# A nanobody against the molybdopterin synthase sulfur carrier subunit

The target is the sulfur carrier subunit of molybdopterin synthase, a small protein that supplies sulfur for molybdenum cofactor biosynthesis.

Target sequence: MSVHVKYFASLREAMGRSHDDIPFTTTITVTEVWKHATQNMQKPDRLLVAVNQEYASFDKEVCDGDEVAFFPPVTGG

Starting nanobody: EVQLVESGGGLVQPGGSLTLSCAASGSISHIFQYAWYRQAPGKKRELVAGFDSGGRTGYMDSVKGRFTISRDNAKNSVYLQMNSLRAEDTAVYYCTAIVVARGGDIIFEYWGQGTLVTVSS

Co-folded model of the target and the binder:
């Protein structure tokens, strides 16, 4: 009944927490997961995401029980 | 379980060089990122250099051209070559890894204990 959100490294420090659980009511994108979990915080440039331990796009659809992990950028742009 | 151990810190004169090493113990099934962070007294921790799973690297602006991150996958080690050191590079340097350990199915973040770099006459 939930999506499991994790934040790593400097993102975790900026958020002040390492995880969120958000209720799953319908299939939503990673973008919507970010908005719900962070209360619509501005997304850092080149933020990376993994869904169930695989890198993904922000357009990927997220299902009940998925792990969505956000990583800060570590590469130059 | 994964552990990160930094080494190579020390006292060096301005203009000098150091190589920091970070050895990861334990078995890693997948690496998302390795990175070096630093924290000077009274300052926020800041990203210095990073290395993603595709081999792409990135650097903070003030160290570009002076620092080089690399890794040795056979040894599970990450290195930071620091050249042309300046007083403002003085800090504790931390190695970090975001990985999945062997036998695990959850992404974890690991940090070393830090190694001190002092750039002073």
């Amino acid at each position: 009944m939930s999506v499991h959100v994790k934040y790593f490294a400097s993102l975790r420090e900026a958020m002040g927490r390492s995880h969120d659980d958000i209720p799953f009511t319908t299939t939503i994108t990673v973008t919507e997961v970010w908005k719900h979990a962070t209360q619509n915080m501005q997304k850092p440039d080149r933020l990376l995401v993994a869904v169930n331990q695989e890198y993904a796009s922000f357009d990927k659809e997220v299902c009940d029980g998925d792990e969505v992990a956000f990583f800060p950028p570590v590469t130059g742009g | 379980e994964v552990q990160l151990v930094e080494s190579g810190g020390g006292l060096v004169q301005p203009g000098g060089s150091l190589t920091l090493s970070c050895a990861a113990s334990g078995s890693i099934s997948h690496i998302f990122q390795y990175a070096w962070y630093r924290q000077a007294p009274g300052k926020k921790r800041e990203l210095v250099a990073g290395f993603d799973s595709g081999g792409r690297t990135g650097y903070m602006d003030s160290v570009k051209g002076r620092f080089t991150i690399s890794r040795d996958n056979a040894k599970n080690s990450v290195y930071l070559q620091m050249n042309s050191l300046r007083a403002e590079d003085t800090a504790v340097y931390y190695c970090t890894a975001i990985v999945v350990a062997r036998g695990g199915d959850i992404i974890f973040e690991y940090w070393g204990q830090g190694t001190l770099v002092t750039v002073s006459s």

The site spans a strand surface bearing target F8, A50 and F71, the Q53–Y55 loop, helical R12 and E13, and the tail from P72 onward. Numbering is sequential along each chain and follows no antibody scheme. All structures here are predicted, and the binding outcomes are computed from them rather than measured. Each round edits the parent, the best design so far.

## The strand surface and the tail

Round 1 makes I98→L in CDR3, and predicted binding is stronger. Both side chains rest against target F8 and F71, so leucine's different branching may simply fit these rings better. Binder A35 gains contact with target V74, while binder F32 and I107 lose theirs with target F71. L98 is carried forward.

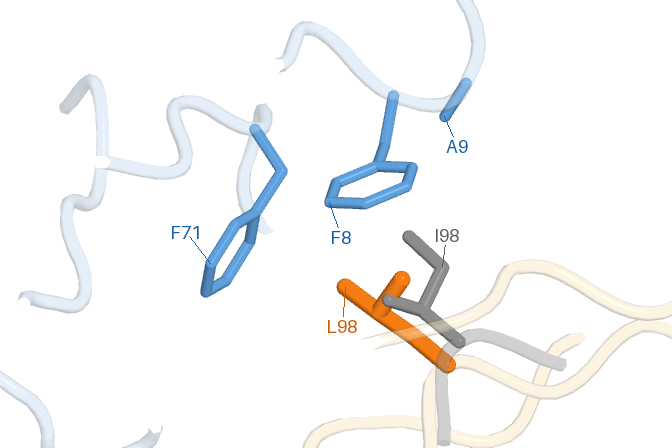
I98→L beside target F8, A9 and F71, with the old side chain gray, the new one orange and target residues blue. The close-ups each come from a single predicted structure, whose polar contacts are dashed; only those that persist from model to model count as bonds in the text.

Round 2 tries G58→R in CDR2, which ranks far lower. The glycine only grazes target V74, T75 and G76. Arginine may crowd this tail, but the variant cannot be placed reliably on the target, so its contacts are unknown.

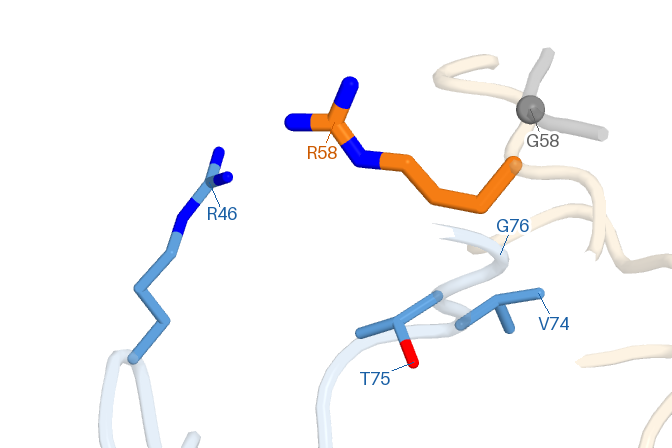
G58→R with target R46, V74, T75 and G76.

In round 3, I106→G in CDR3 is predicted to boost binding greatly. Isoleucine lies against target E67, whereas glycine just brushes target K6, Q53 and E67. Binder I107 gains a backbone hydrogen bond to target E67, and binder D105 loses one to target Q53. Glycine's flexibility plausibly lets the loop settle along the strand. The parent is now I98→L/I106→G.

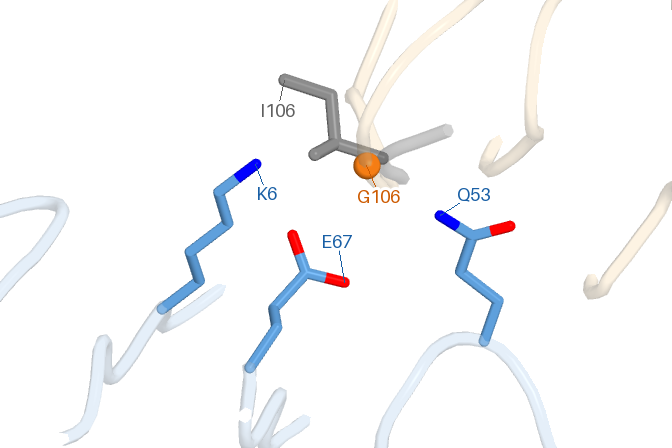
I106→G with target K6, Q53 and E67.

## CDR2 and the flanks of CDR3

Round 4 puts F51→P in CDR2, and the modelled interaction gets much weaker. Phenylalanine hardly reaches target V74; proline, in a shifted pose, meets target L48 and makes a backbone-to-backbone hydrogen bond with V74. Other contacts appear too, but binder F32 loses its hydrogen bond to target Y55, and binder Q33 lets go of target P72 and V74. The gains apparently cannot replace those CDR1 contacts.

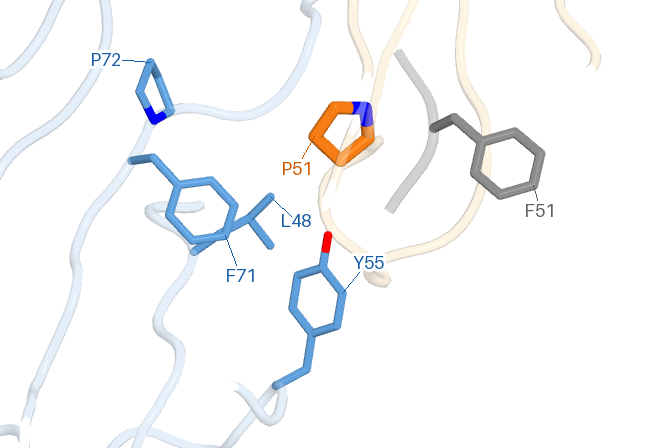
F51→P, with the old binder laid onto the new pose, and target L48, Y55, F71 and P72.

Round 5, V99→A in CDR3, leaves predicted binding about the same. Neither residue keeps steady contact with the target. Binder Q33 loses its hydrogen bond to the target P72 backbone, suggesting that this bond alone is dispensable. The parent keeps valine.

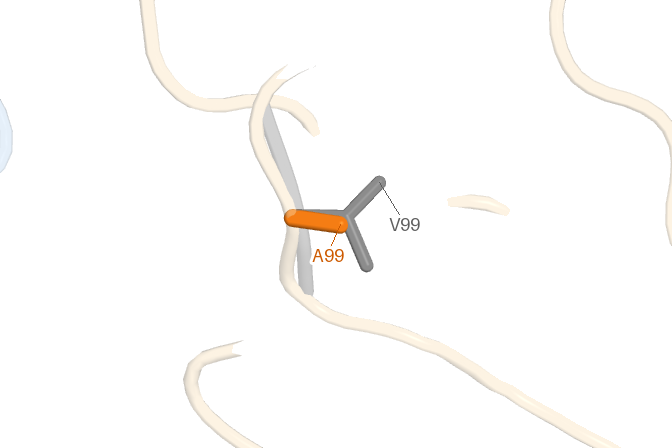
V99→A, with no target residue close enough to draw.

With R56→S in CDR2, round 6 has an essentially neutral predicted effect. Arginine leans on target T75 and serine scarcely reaches it, so that packing seems to contribute little. R56 stays.

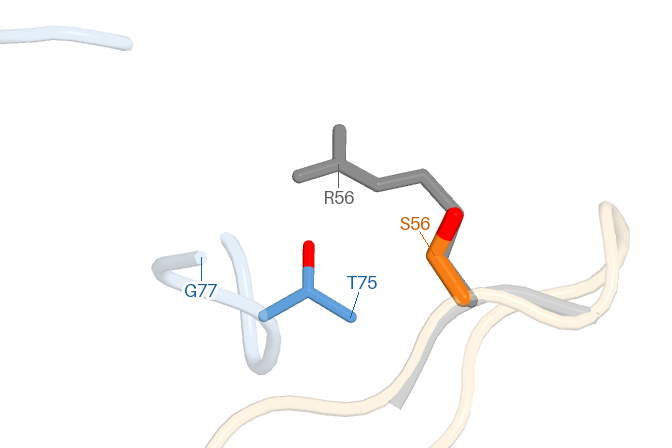
R56→S with target T75 and G77.

Round 7 tests F51→S, and predicted binding is much weaker. Both residues only skim target V74, but binder A35 loses contact with V74, as does binder D52 with target T75. Phenylalanine may support the nanobody surface that holds the tail, a job for which a small polar residue is poorly suited.

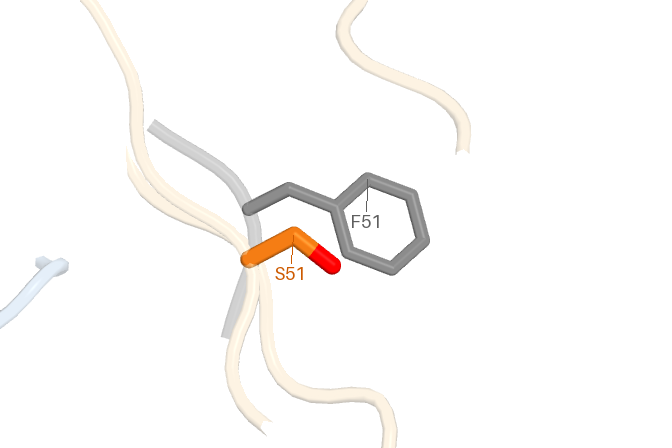
F51→S, with no target residue near enough to show.

In round 8, F108→M in CDR3 ranks about level with the parent and is not kept. Either hydrophobic side chain makes only glancing contact with target K6 and F8. A new backbone hydrogen bond from binder D105 to target K6 brings no evident benefit.

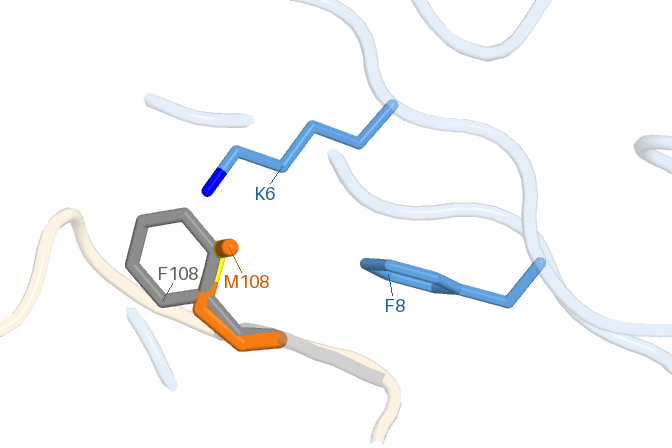
F108→M with target K6 and F8.

## Along the tail and the target's Q53 loop

Round 9 applies G58→R to the current parent, and the predicted effect is strongly negative. Glycine's light touch on the target tail again gives way to a complex with no dependable pose. The change in CDR3 has evidently not made arginine acceptable here.

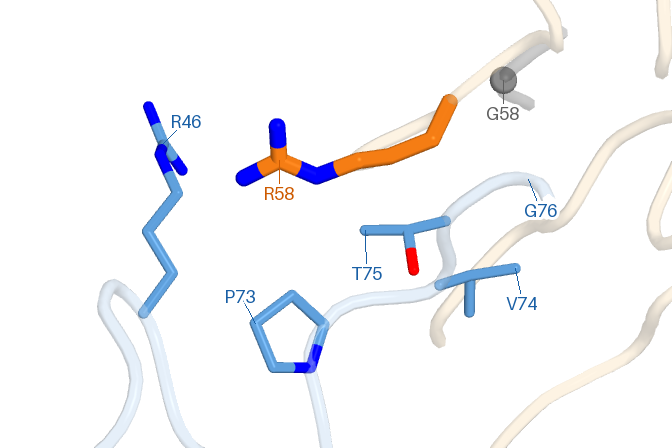
G58→R with target R46 and P73 through G76.

Round 10 introduces V100→R in CDR3, which is predicted to diminish binding sharply. Arginine keeps valine's packing against target Q53 and adds a hydrogen bond to its backbone. However, binder F32 loses target A50, and binder I107 loses its backbone bond to target E67. Accommodating the long, charged side chain may disturb both loops.

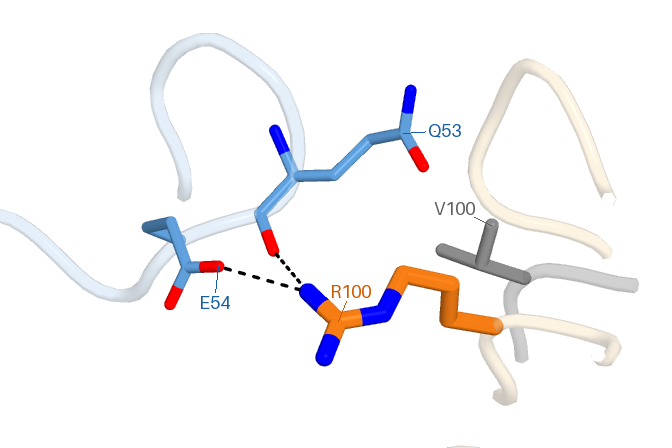
V100→R with target Q53 and E54.

G58→H, in round 11, ranks far lower. Histidine presses against target V74 and T75, which glycine only grazes, while binder A35 and D52 lose their respective contacts with those residues. Together with the arginine results, this suggests that bulk here takes up space the tail needs.

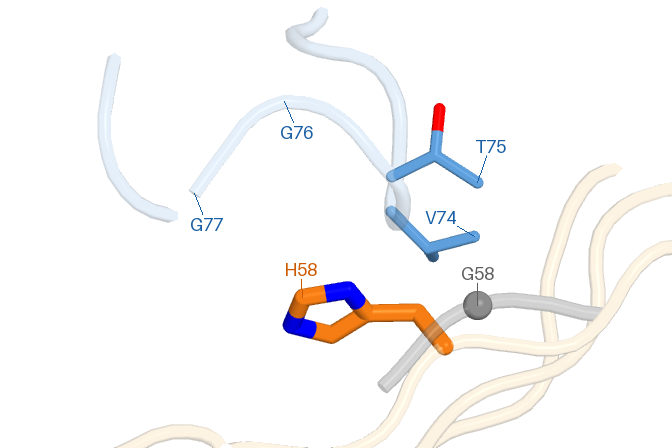
G58→H with target V74, T75, G76 and G77.

Round 12 makes R56→D, and the modelled interaction is about unchanged. Aspartate sits against target T75 as arginine does, and binder D105 regains its backbone bond to target Q53. Tolerance of a charge reversal argues against an important electrostatic role for this position. The edit is not carried forward.

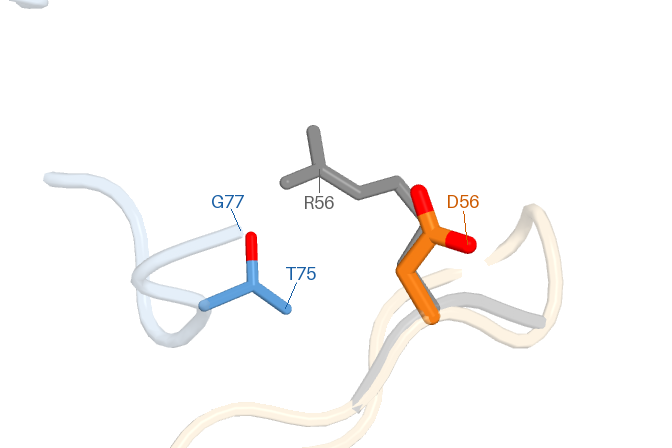
R56→D with target T75 and G77.

## The CDR1 and CDR2 surface

In round 13, Q33→F in CDR1 makes predicted binding weaker. Phenylalanine preserves the packing with target F71 and V74 but cannot make glutamine's hydrogen bond to the target P72 backbone. Binder F32 gains contact with target F71, while binder I107 loses its bond to target E67. Since round 5 loses the P72 bond without clear cost, the ring's bulk or the change at E67 may matter more.

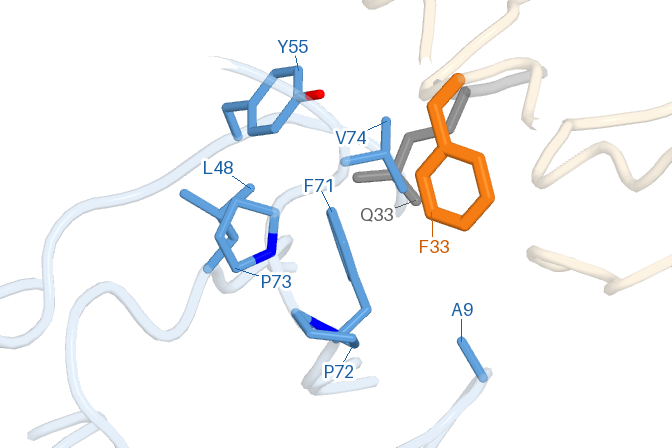
Q33→F with target residues including Y55, F71, P72 and V74.

Round 14 tries R56→F, and the predicted effect is negative. Arginine's packing with target T75 dwindles to slight contact with V74 and T75, and binder A35 and D52 lose their hold on the tail. Serine also gives up the local packing without penalty, so the aromatic ring probably costs something by unsettling its surroundings.

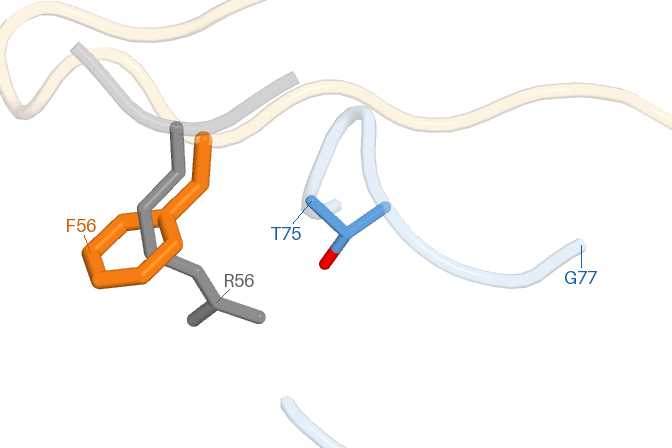
R56→F with target T75 and G77.

For F51→L, in round 15, predicted binding holds roughly steady. Leucine brushes target V74 and T75, much as phenylalanine brushes V74, and no contacts are lost elsewhere. Set beside proline and serine, this points to a supporting role for a sizeable hydrophobic residue. The parent retains F51.

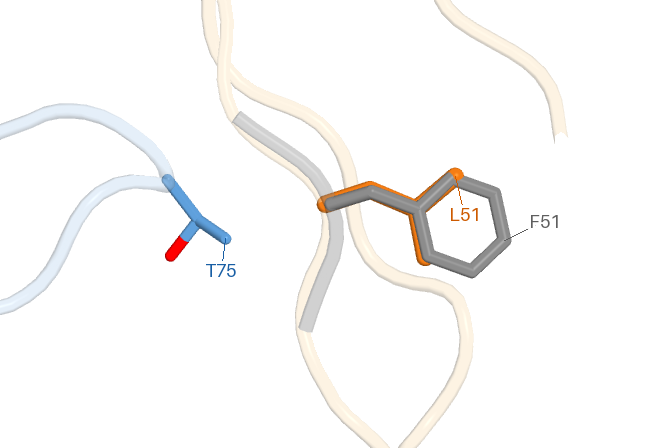
F51→L with target T75.

Round 16 makes H30→K in CDR1, and the modelled interaction gets stronger. Histidine hardly reaches target Q53, whereas lysine hydrogen-bonds to its backbone and forms a salt bridge with target E54. A long, positively charged side chain appears to suit this loop well enough to outweigh the loss of the salt bridge between binder framework R45 and target E13. K30 is kept.

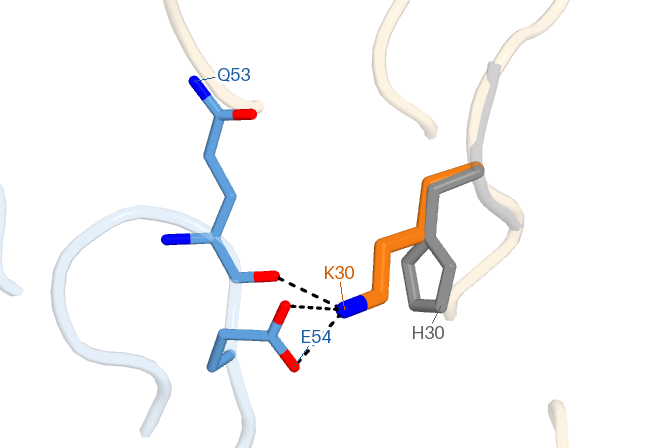
H30→K with target Q53 and E54.

## The interface as a whole

The best design is H30→K/I98→L/I106→G, whose predicted binding is much stronger than that of the start, with a confidently modelled interface.

Its sequence: EVQLVESGGGLVQPGGSLTLSCAASGSISKIFQYAWYRQAPGKKRELVAGFDSGGRTGYMDSVKGRFTISRDNAKNSVYLQMNSLRAEDTAVYYCTALVVARGGDGIFEYWGQGTLVTVSS

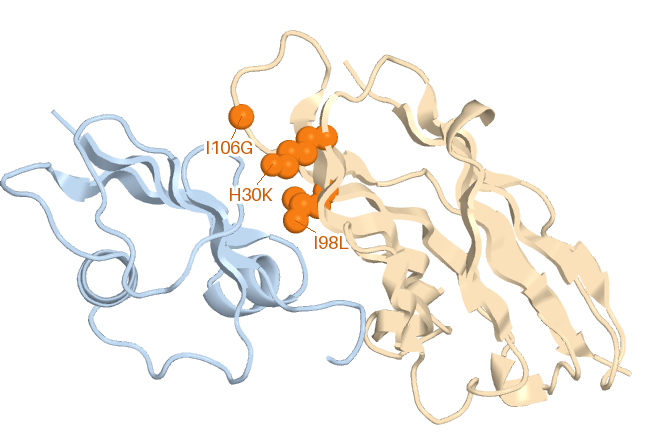
The whole final complex, with the target pale blue, the binder pale orange and side chains that differ from the start as orange spheres.

The predictions favor hydrophobic cover for the target's aromatic patch, with binder L98 against target F8 and F71 and binder I107 against F8. They favor glycine at binder position 106, next to the I107 backbone that bonds to target K6 and E67. Charged partners flank the patch: binder K30 pairs with target E54, and binder E109 with target R12.

At the target's Q53 loop, the preferred design uses aromatic F32 and compact V100. Along the tail, binder Q33, A35 and L47 surround target V74, and binder D52 meets target T75. This arrangement seems to need glycine at binder position 58 and phenylalanine or leucine at 51, while 56 accepts polar residues with either charge or none.

The binder residues to avoid, by these predictions, are bulky ones at 58, proline or serine at 51, arginine at 100, and phenylalanine at 33 or 56. Added local contact tends to be a poor trade when it loosens the nanobody's existing hold on the tail.